The target is a response regulator receiver domain-containing protein from Flavobacteriaceae.

Target sequence: MTPIILVDDQPIANFITKKLLEIEGYKDNVKDYTDALIALELAKSESEAIIFLDLNMPVMSGWDFLEEMKKLGLSHKTIILSSSTSKLDIEKAKQYPCVVEYIVKPLNKIKLSKISPYLKTG

Starting antibody Fv (VH and VL, each numbered sequentially): VH: QVQLVQSGAEVKKPGASVKVSCKASGYTFTDHSIHWVRQAPGQGLEWMGYITPSSGRTKYNEKFKGKATMTSDTSASTAYMELSSLRSDDTAVYYCARGTDSSIFFGYWGQGTTVTVSS VL: DIVMTQSPSTLSASVGDRVTITCKASQSTIYGFAWYQQKPGKAPKLLISDTSTLQSGVPSRFSGSGSGTEFTLTISSLQPDDFATYFCQQLSYRGLTFGQGTKLEIK

The two are predicted to dock like this:
């Protein structure tokens, strides 16, 4: 089962995403982290993962996380889950080939269904 | 084995401030957020907000914005909550709390710190 | 913005009784619900997370159920150790909201 890694320094956001994934049947290998550095270490050790990534994290932003993945040659499928509706952020996200979707918070069942094809691929 | 140990009771005059500490042990401090919960005498529980030590991120219940300031010291595995411009209705027990390993719901609690504001 | 209303505010019962405490949320949630027990002078203790998940060390006479806006805590056969105040808690993106509490007293 391909692990799903949730990266958001807001524990409430991570838990809500985890619950939505569980309700939709993706409960077996979901790992949530409020510490982006620890999440990056896990991402380095996995041959394949699906990452839900918040952008606005003070010490290590989602952009910093994406840059570190790029430097490390990691191509894990990444879903940005952010409060930002900025056109600049949406356009910047397209510059990262690993980013397969940009979802504006809050996550819900409808928004999750848009990315279900990525969650089902191993 | 997870423990949250809070600083002792405080008696303050109106207008003063107080800083309550919550020292964590038995886990890696930066792996979990620390929440703060208020209980006025004879009253229910009120969630005040949290701090995420790894990022310094805070979230406050709107009721406590401007009243509470949450910080942490990762090298000391300690979270802090400072209450400013104390009033008599700030008299309460203040708890720190941490979610369980699998949920955000509070499986671990400090012993509580009584803050008394009186002239 | 979310209001949690517990009922009853005070409940008098005898050892051996079956008791039910209800919590009604002003808004529906699918994200999670919890119940806590608090004895005088002590920190609250988590009894049930995720609506019905019993926490380690909590007696099986405690159970939780519900969905949408209405959730219940049931104690199937009340014991002397169960006289305490009980709080519900709901999660939303805005935060965590406690109910006002239900004091369970010996009759």
């Amino acid at each position: 089962m391909t692990p799903i890694i949730l990266v958001d320094d807001q524990p409430i956001a991570n838990f809500i995403t985890k619950k939505l994934l569980e309700i939709e049947g993706y409960k077996d290998n979901v790992k949530d982290y409020t510490d982006a550095l620890i999440a990056l270490e896990l991402a380095k050790s996995e041959s394949e993962a699906i990452i839900f990534l918040d952008l606005n994290m003070p010490v290590m932003s989602g952009w910093d996380f994406l840059e570190e993945m790029k430097k490390l040659g990691l191509s894990h499928k990444t879903i940005i889950l952010s409060s930002s509706t900025s056109k600049l952020d949406i356009e910047k996200a397209k510059q990262y080939p690993c980013v397969v979707e940009y979802i504006v918070k809050p996550l819900n069942k409808i928004k999750l269904s848009k990315i279900s094809p990525y969650l089902k691929t191993g | 084995q997870v423990q949250l140990v809070q600083s002792g009771a405080e008696v303050k005059k109106p207008g003063a401030s107080v800083k309550v500490s919550c020292k964590a042990s038995g886990y890696t401090f930066t792996d979990h957020s620390i929440h703060w919960v208020r209980q006025a005498p004879g009253q229910g529980l009120e969630w005040m907000g949290y701090i995420t030590p790894s990022s310094g991120r805070t979230k406050y219940n709107e009721k406590f914005k401007g009243k509470a300031t949450m910080t942490s010291d990762t090298s000391a595995s300690t979270a802090y909550m400072e209450l400013s411009s104390l009033r008599s209705d700030d008299t309460a027990v203040y708890y720190c709390a941490r979610g369980t390993d699998s949920s955000i719901f509070f499986g671990y609690w400090g012993q509580g710190t009584t803050v008394t504001v009186s002239s | 913005d979310i209001v949690m209303t517990q009922s009853p505010s005070t409940l008098s019962a005898s050892v051996g009784d079956r008791v039910t405490i209800t919590c009604k949320a002003s808004q529906s949630t699918i994200y999670g619900f919890a119940w806590y027990q608090q004895k005088p002078g002590k920190a609250p203790k988590l009894l049930i997370s995720d609506t019905s998940t019993l926490q380690s060390g909590v007696p099986s006479r405690f159970s939780g159920s519900g969905s949408g806006t209405e959730f219940t805590l049931t104690i199937s056969s009340l014991q002397p150790d169960d006289f305490a105040t009980y709080f519900c808690q709901q999660l939303s993106y805005r935060g965590l909201t406690f109910g006002q509490g239900t004091k369970l007293e010996i009759k």

All structures and binding changes described here are computational predictions, not experimental observations.

## Round 1

What happens when VH arginine 57, in CDR-H2, changes to histidine?

Result: Binding is predicted to weaken, so the starting design remains the incumbent. Histidine hydrogen-bonds to target Asp9 but lacks arginine's salt bridge there and its hydrogen bond to the target Asn56 backbone. These uncompensated losses probably explain the decline.

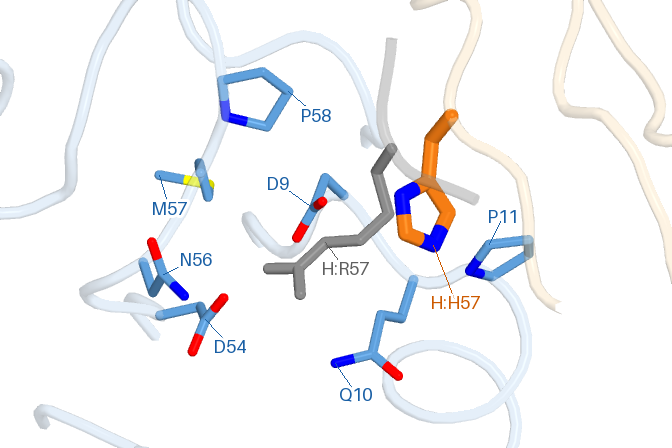
VH arginine 57 (gray) to histidine (orange), with target residues in blue, including Asp9, Gln10 and Asn56. These views use one predicted model apiece and draw its polar contacts as dashes; the text counts only contacts that most of the models share.

## Round 2

How does VH tyrosine 50 to histidine, also in CDR-H2, fare?

Result: The model predicts weaker binding, and tyrosine stays. Its ring lies against target Gln10, Pro11 and Ile12, whereas histidine reaches only Pro11. A smaller, more polar ring seems to cover this largely nonpolar patch less well.

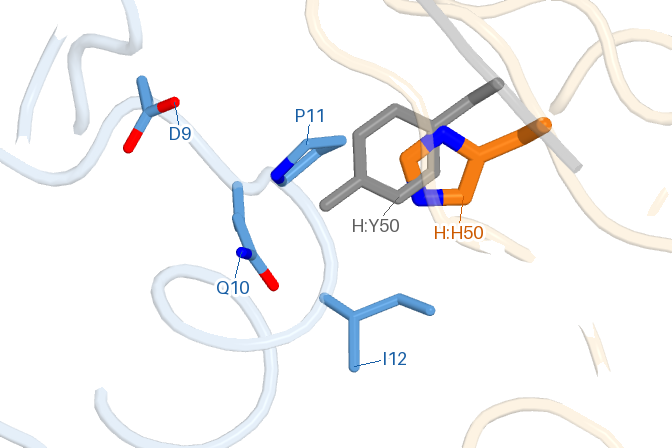
VH tyrosine 50 to histidine, with target Gln10, Pro11 and Ile12.

## Round 3

What follows from pairing VH threonine 52 to asparagine with VH arginine 57 to asparagine?

Result: This CDR-H2 pair is predicted to weaken binding greatly and is dropped. VH Asn52 hydrogen-bonds to target Thr34 instead of the Asp9 backbone, while VH Asn57 replaces the salt bridge to target Asp9 with a hydrogen bond. A looser hold on that aspartate is a plausible cause, though neither substitution is isolated.

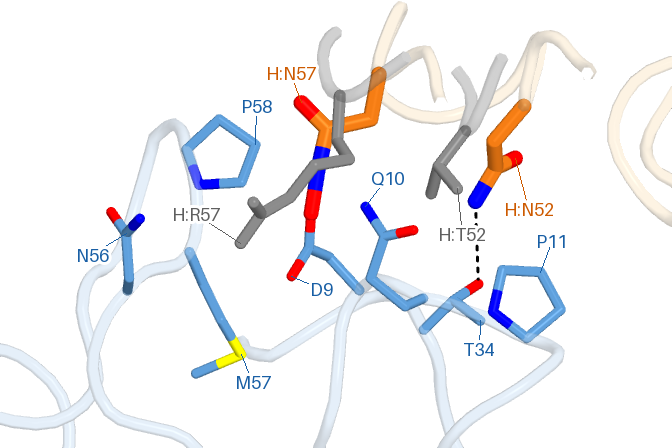
VH threonine 52 and arginine 57, each to asparagine, with target Asp9, Thr34 and Pro58.

## Round 4

What does VH isoleucine 104 to proline do in CDR-H3?

Result: Predicted binding is about unchanged, and the incumbent stands. Proline keeps the contact with target Phe15 but gives up Pro11 and Ile12. New VL contacts with target Ile16, Lys105 and Leu107 may offset the loss.

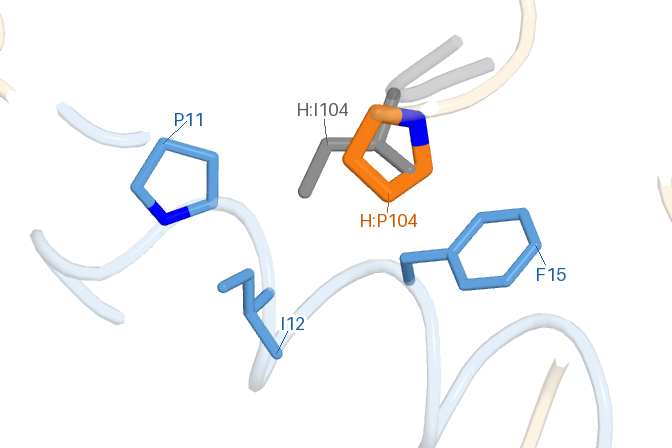
VH isoleucine 104 to proline, with target Pro11, Ile12 and Phe15.

## Round 5

How do VH arginine 57 to lysine and, in CDR-H3, VH serine 102 to glutamine perform together?

Result: They are predicted to weaken binding, and neither is kept. Lysine preserves the salt bridge to target Asp9 and adds one to target Asp54, while VH position 102 only grazes the target either way. VH Thr52 loses target Asp9, but it does so without penalty in round 4, so the contacts offer no clear explanation.

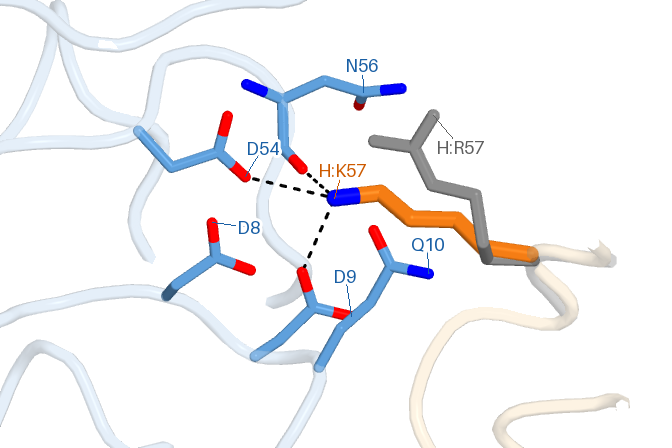
VH arginine 57 to lysine, with target Asp9, Asp54 and Asn56, the old binder overlaid on the new pose.

## Round 6

What is the effect of VL glycine 32 to phenylalanine, in CDR-L1?

Result: The substitution is predicted to strengthen binding, giving a new incumbent. Glycine makes no lasting contact, whereas phenylalanine rests against Lys19 and Ile23 on a target helix. The ring probably helps by covering the isoleucine and the lysine's hydrocarbon stem. Elsewhere, VH Thr52 shifts from target Asp9 to Thr34, and VL Tyr31 gains a hydrogen bond to the target Leu107 backbone.

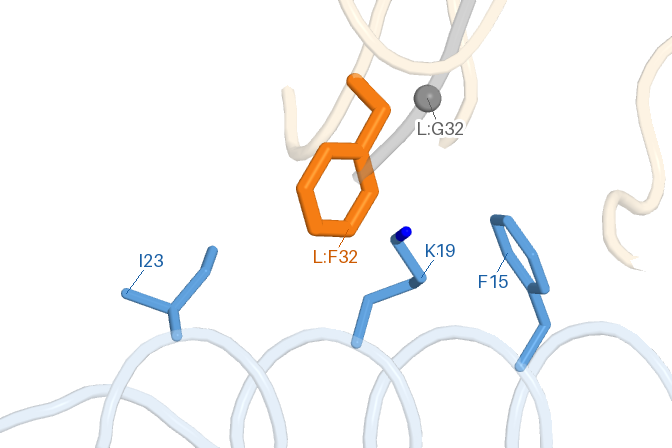
VL glycine 32 to phenylalanine, with target Phe15, Lys19 and Ile23.

## Round 7

What comes of VH serine 33 to proline, in CDR-H1?

Result: Modelled binding stays about level, so serine remains. Proline sits against target Pro11, which serine only brushes, but this small nonpolar contact apparently adds little.

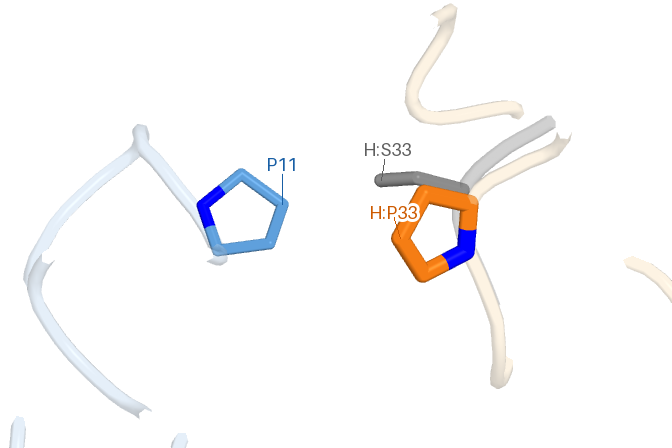
VH serine 33 to proline, with target Pro11.

## Round 8

What if VH serine 33 to alanine accompanies VH serine 103 to glycine, in CDR-H3?

Result: Weaker binding is predicted, and both serines stay. Alanine makes no stable contact, glycine loses most of the packing against target Phe15, and VH Lys59 leaves target Ile12. Reduced packing or a more flexible loop could be responsible, but the two substitutions cannot be separated.

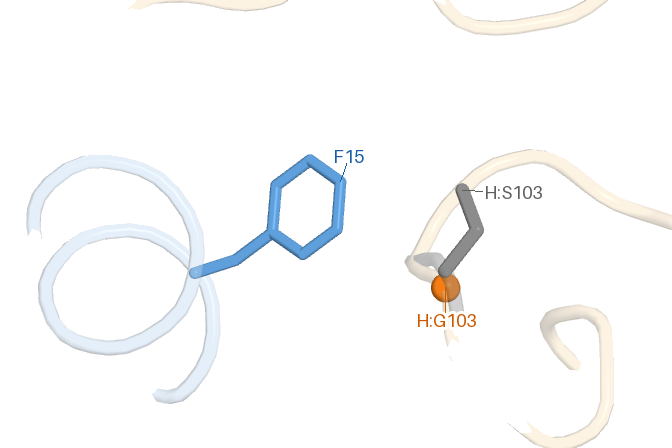
VH serine 103 to glycine, with target Phe15.

## Round 9

How does the design respond to VL tyrosine 31 to phenylalanine, in CDR-L1?

Result: Binding is predicted to hold roughly steady, and tyrosine is retained. The hydrogen bond to the target Leu107 backbone disappears, but the ring keeps target Ile16 and picks up Leu20 and Pro106. Nonpolar packing may make up for the missing hydroxyl.

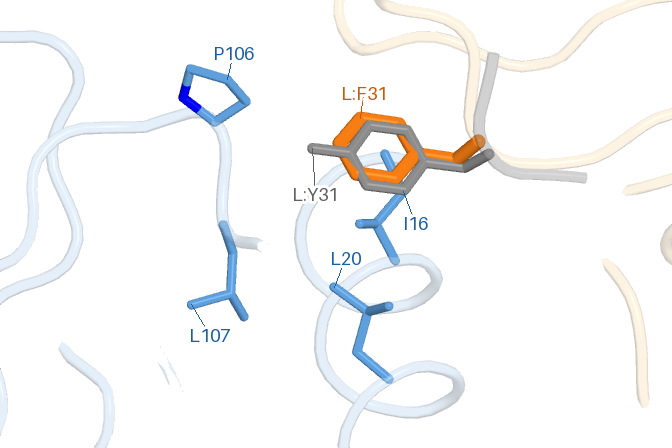
VL tyrosine 31 to phenylalanine, with target Ile16, Leu20, Pro106 and Leu107.

## Round 10

What does VH serine 54 to aspartate do in CDR-H2?

Result: It leaves predicted binding much the same and is not adopted. Aspartate keeps the hydrogen bond to target Thr34 and adds packing against target Asp35. Repulsion between the two negative charges may cancel any benefit.

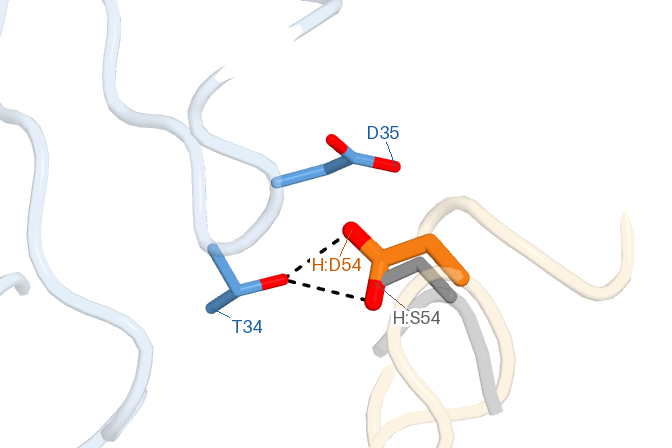
VH serine 54 to aspartate, with target Thr34 and Asp35.

## Round 11

How does VL glycine 95 to arginine, in CDR-L3, turn out?

Result: Binding is predicted to weaken sharply, so glycine stays. Glycine lies at the edge of target Ile12, and with arginine the model cannot place the binder reliably. A bulky, charged side chain may not fit there, or the loop may need glycine's flexibility.

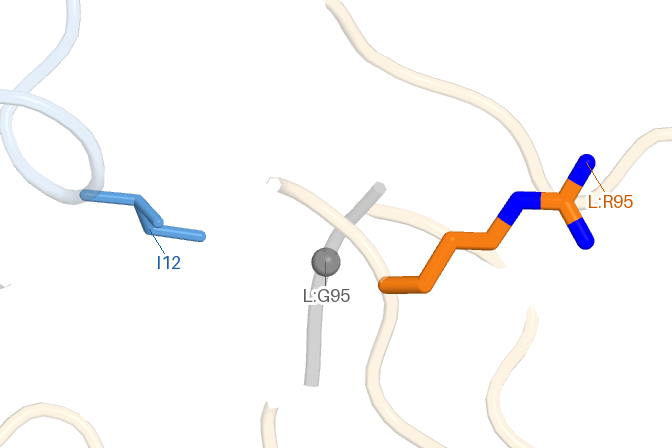
VL glycine 95 to arginine, with target Ile12.

## Round 12

What happens when VH arginine 57 to lysine joins VH isoleucine 104 to valine?

Result: The model predicts much weaker binding, and the incumbent holds. Lysine keeps the salt bridge to target Asp9. Valine retains target Phe15 but loses Pro11 and Ile12, and VL Leu96 also loses target Ile12. Because proline at VH 104 sheds the same two contacts without penalty, that loss alone does not explain the drop.

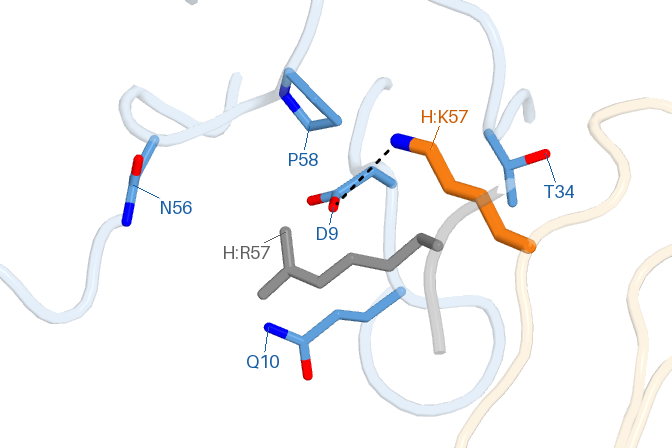
VH arginine 57 to lysine, with target Asp9, Gln10 and Pro58.

## Round 13

What is the combined effect of VH tyrosine 50 to phenylalanine and VL phenylalanine 32 to valine?

Result: The pair is predicted to weaken binding substantially and is discarded. VH Phe50 still covers target Pro11 and Ile12, but VL Val32 no longer reaches target Lys19 and Ile23. Undoing the packing from round 6 probably contributes, though the missing VH hydroxyl may matter too.

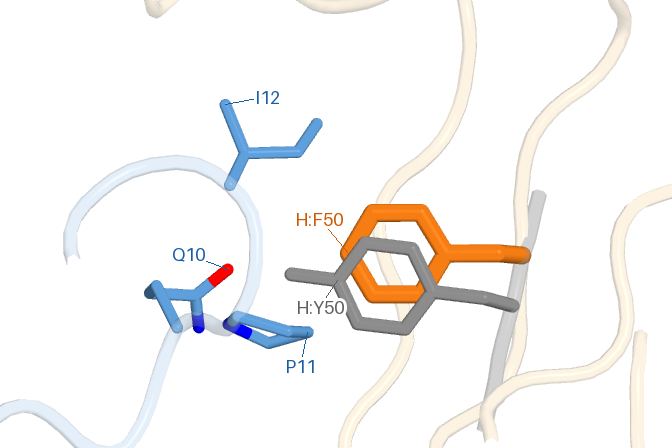
VH tyrosine 50 to phenylalanine, with target Gln10, Pro11 and Ile12.

## Round 14

What follows from VH lysine 59 to tryptophan, in CDR-H2?

Result: Predicted binding weakens greatly, and lysine remains. Tryptophan keeps target Ile12 and adds Pro11, but neighboring VH residues lose contacts with target Thr34 and Asp9. The large ring may nudge the loop out of position.

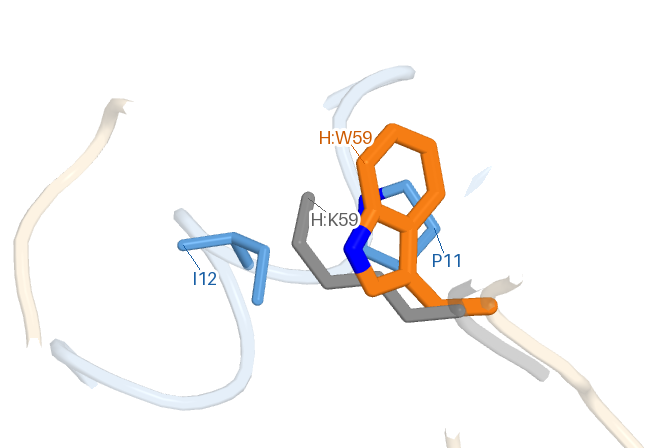
VH lysine 59 to tryptophan, with target Pro11 and Ile12, the old binder overlaid on the new pose.

## Round 15

How do VH serine 55 to arginine and VH arginine 57 to valine fare together in CDR-H2?

Result: They are predicted to strengthen binding, and both enter the incumbent. Where serine only skims target Thr34, VH Arg55 forms a salt bridge with target Asp35 and lies against target Val59. VH Val57 gives up the salt bridge to target Asp9 but packs against it and Pro58. The loop thus trades one charge pair for another and gains nonpolar contact, which may explain the improvement. Neither substitution can be credited alone.

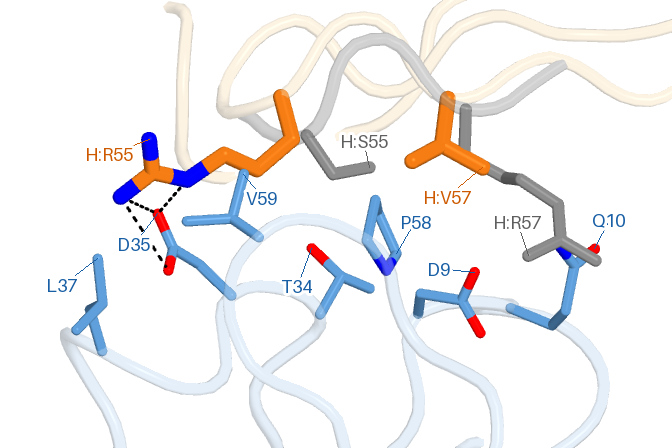
VH serine 55 to arginine and arginine 57 to valine, with target Asp9, Asp35, Pro58 and Val59.

## Round 16

What comes of VH threonine 58 to alanine, in CDR-H2, with VL isoleucine 30 to glutamate, in CDR-L1?

Result: Binding is expected to weaken, so neither is kept. Neither position contacts the target consistently, before or after. The effect may be indirect, since VH Tyr50 loses a hydrogen bond to target Gln10, and CDR-H2 loses some packing against target Pro11 and Pro58.

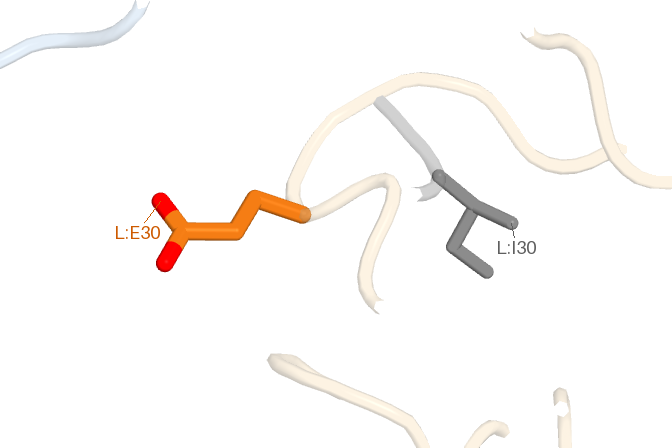
VL isoleucine 30 to glutamate, the old binder overlaid on the new pose, with no target residue close enough to draw.

## Round 17

What does VL phenylalanine 33 to leucine do in CDR-L1?

Result: Essentially no change in binding is predicted, and the incumbent stays. Neither side chain engages the target, and one hydrophobic residue seems able to replace the other.

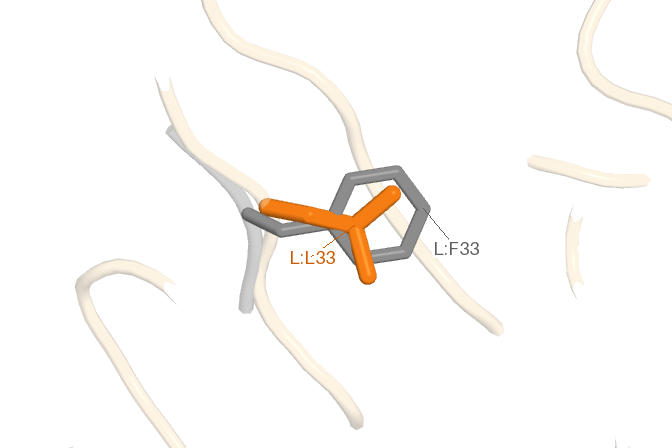
VL phenylalanine 33 to leucine, with no target residue close enough to draw.

## What the predictions favor

The best design carries VL glycine 32 to phenylalanine, VH serine 55 to arginine and VH arginine 57 to valine. It is predicted to bind far more strongly than the start, with a confidently modelled interface.

Final sequence: VH: QVQLVQSGAEVKKPGASVKVSCKASGYTFTDHSIHWVRQAPGQGLEWMGYITPSRGVTKYNEKFKGKATMTSDTSASTAYMELSSLRSDDTAVYYCARGTDSSIFFGYWGQGTTVTVSS VL: DIVMTQSPSTLSASVGDRVTITCKASQSTIYFFAWYQQKPGKAPKLLISDTSTLQSGVPSRFSGSGSGTEFTLTISSLQPDDFATYFCQQLSYRGLTFGQGTKLEIK

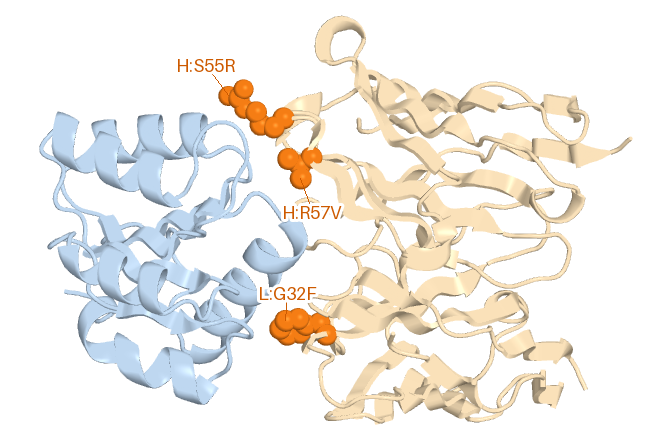
The final complex, with the target pale blue, the binder pale orange and the substituted side chains as orange spheres.

Along the target helix from Pro11 to Ile23, the predictions favor aromatic and aliphatic side chains. VH Tyr50, VH Ile104, VL Leu91 and VL Leu96 together cover target Pro11, Ile12 and Phe15. VL Phe32 extends that cover to target Ile23 and Lys19, whose charge pairs with VL Asp50. VL Tyr31 and Tyr93 meet target Ile16 and the Leu107 backbone, although the hydroxyl at VL 31 appears dispensable.

At the target's acidic loops, the predictions favor an arginine in CDR-H2, with the best result from VH Arg55 facing target Asp35 alongside a compact, nonpolar VH Val57.

They disfavor arginine at VL 95, tryptophan at VH 59, histidine at VH 50, and removing the CDR-H2 salt bridge without supplying another. Shrinking VL Phe32 or VH Ser103 also looks unfavorable, though that evidence comes only from paired substitutions.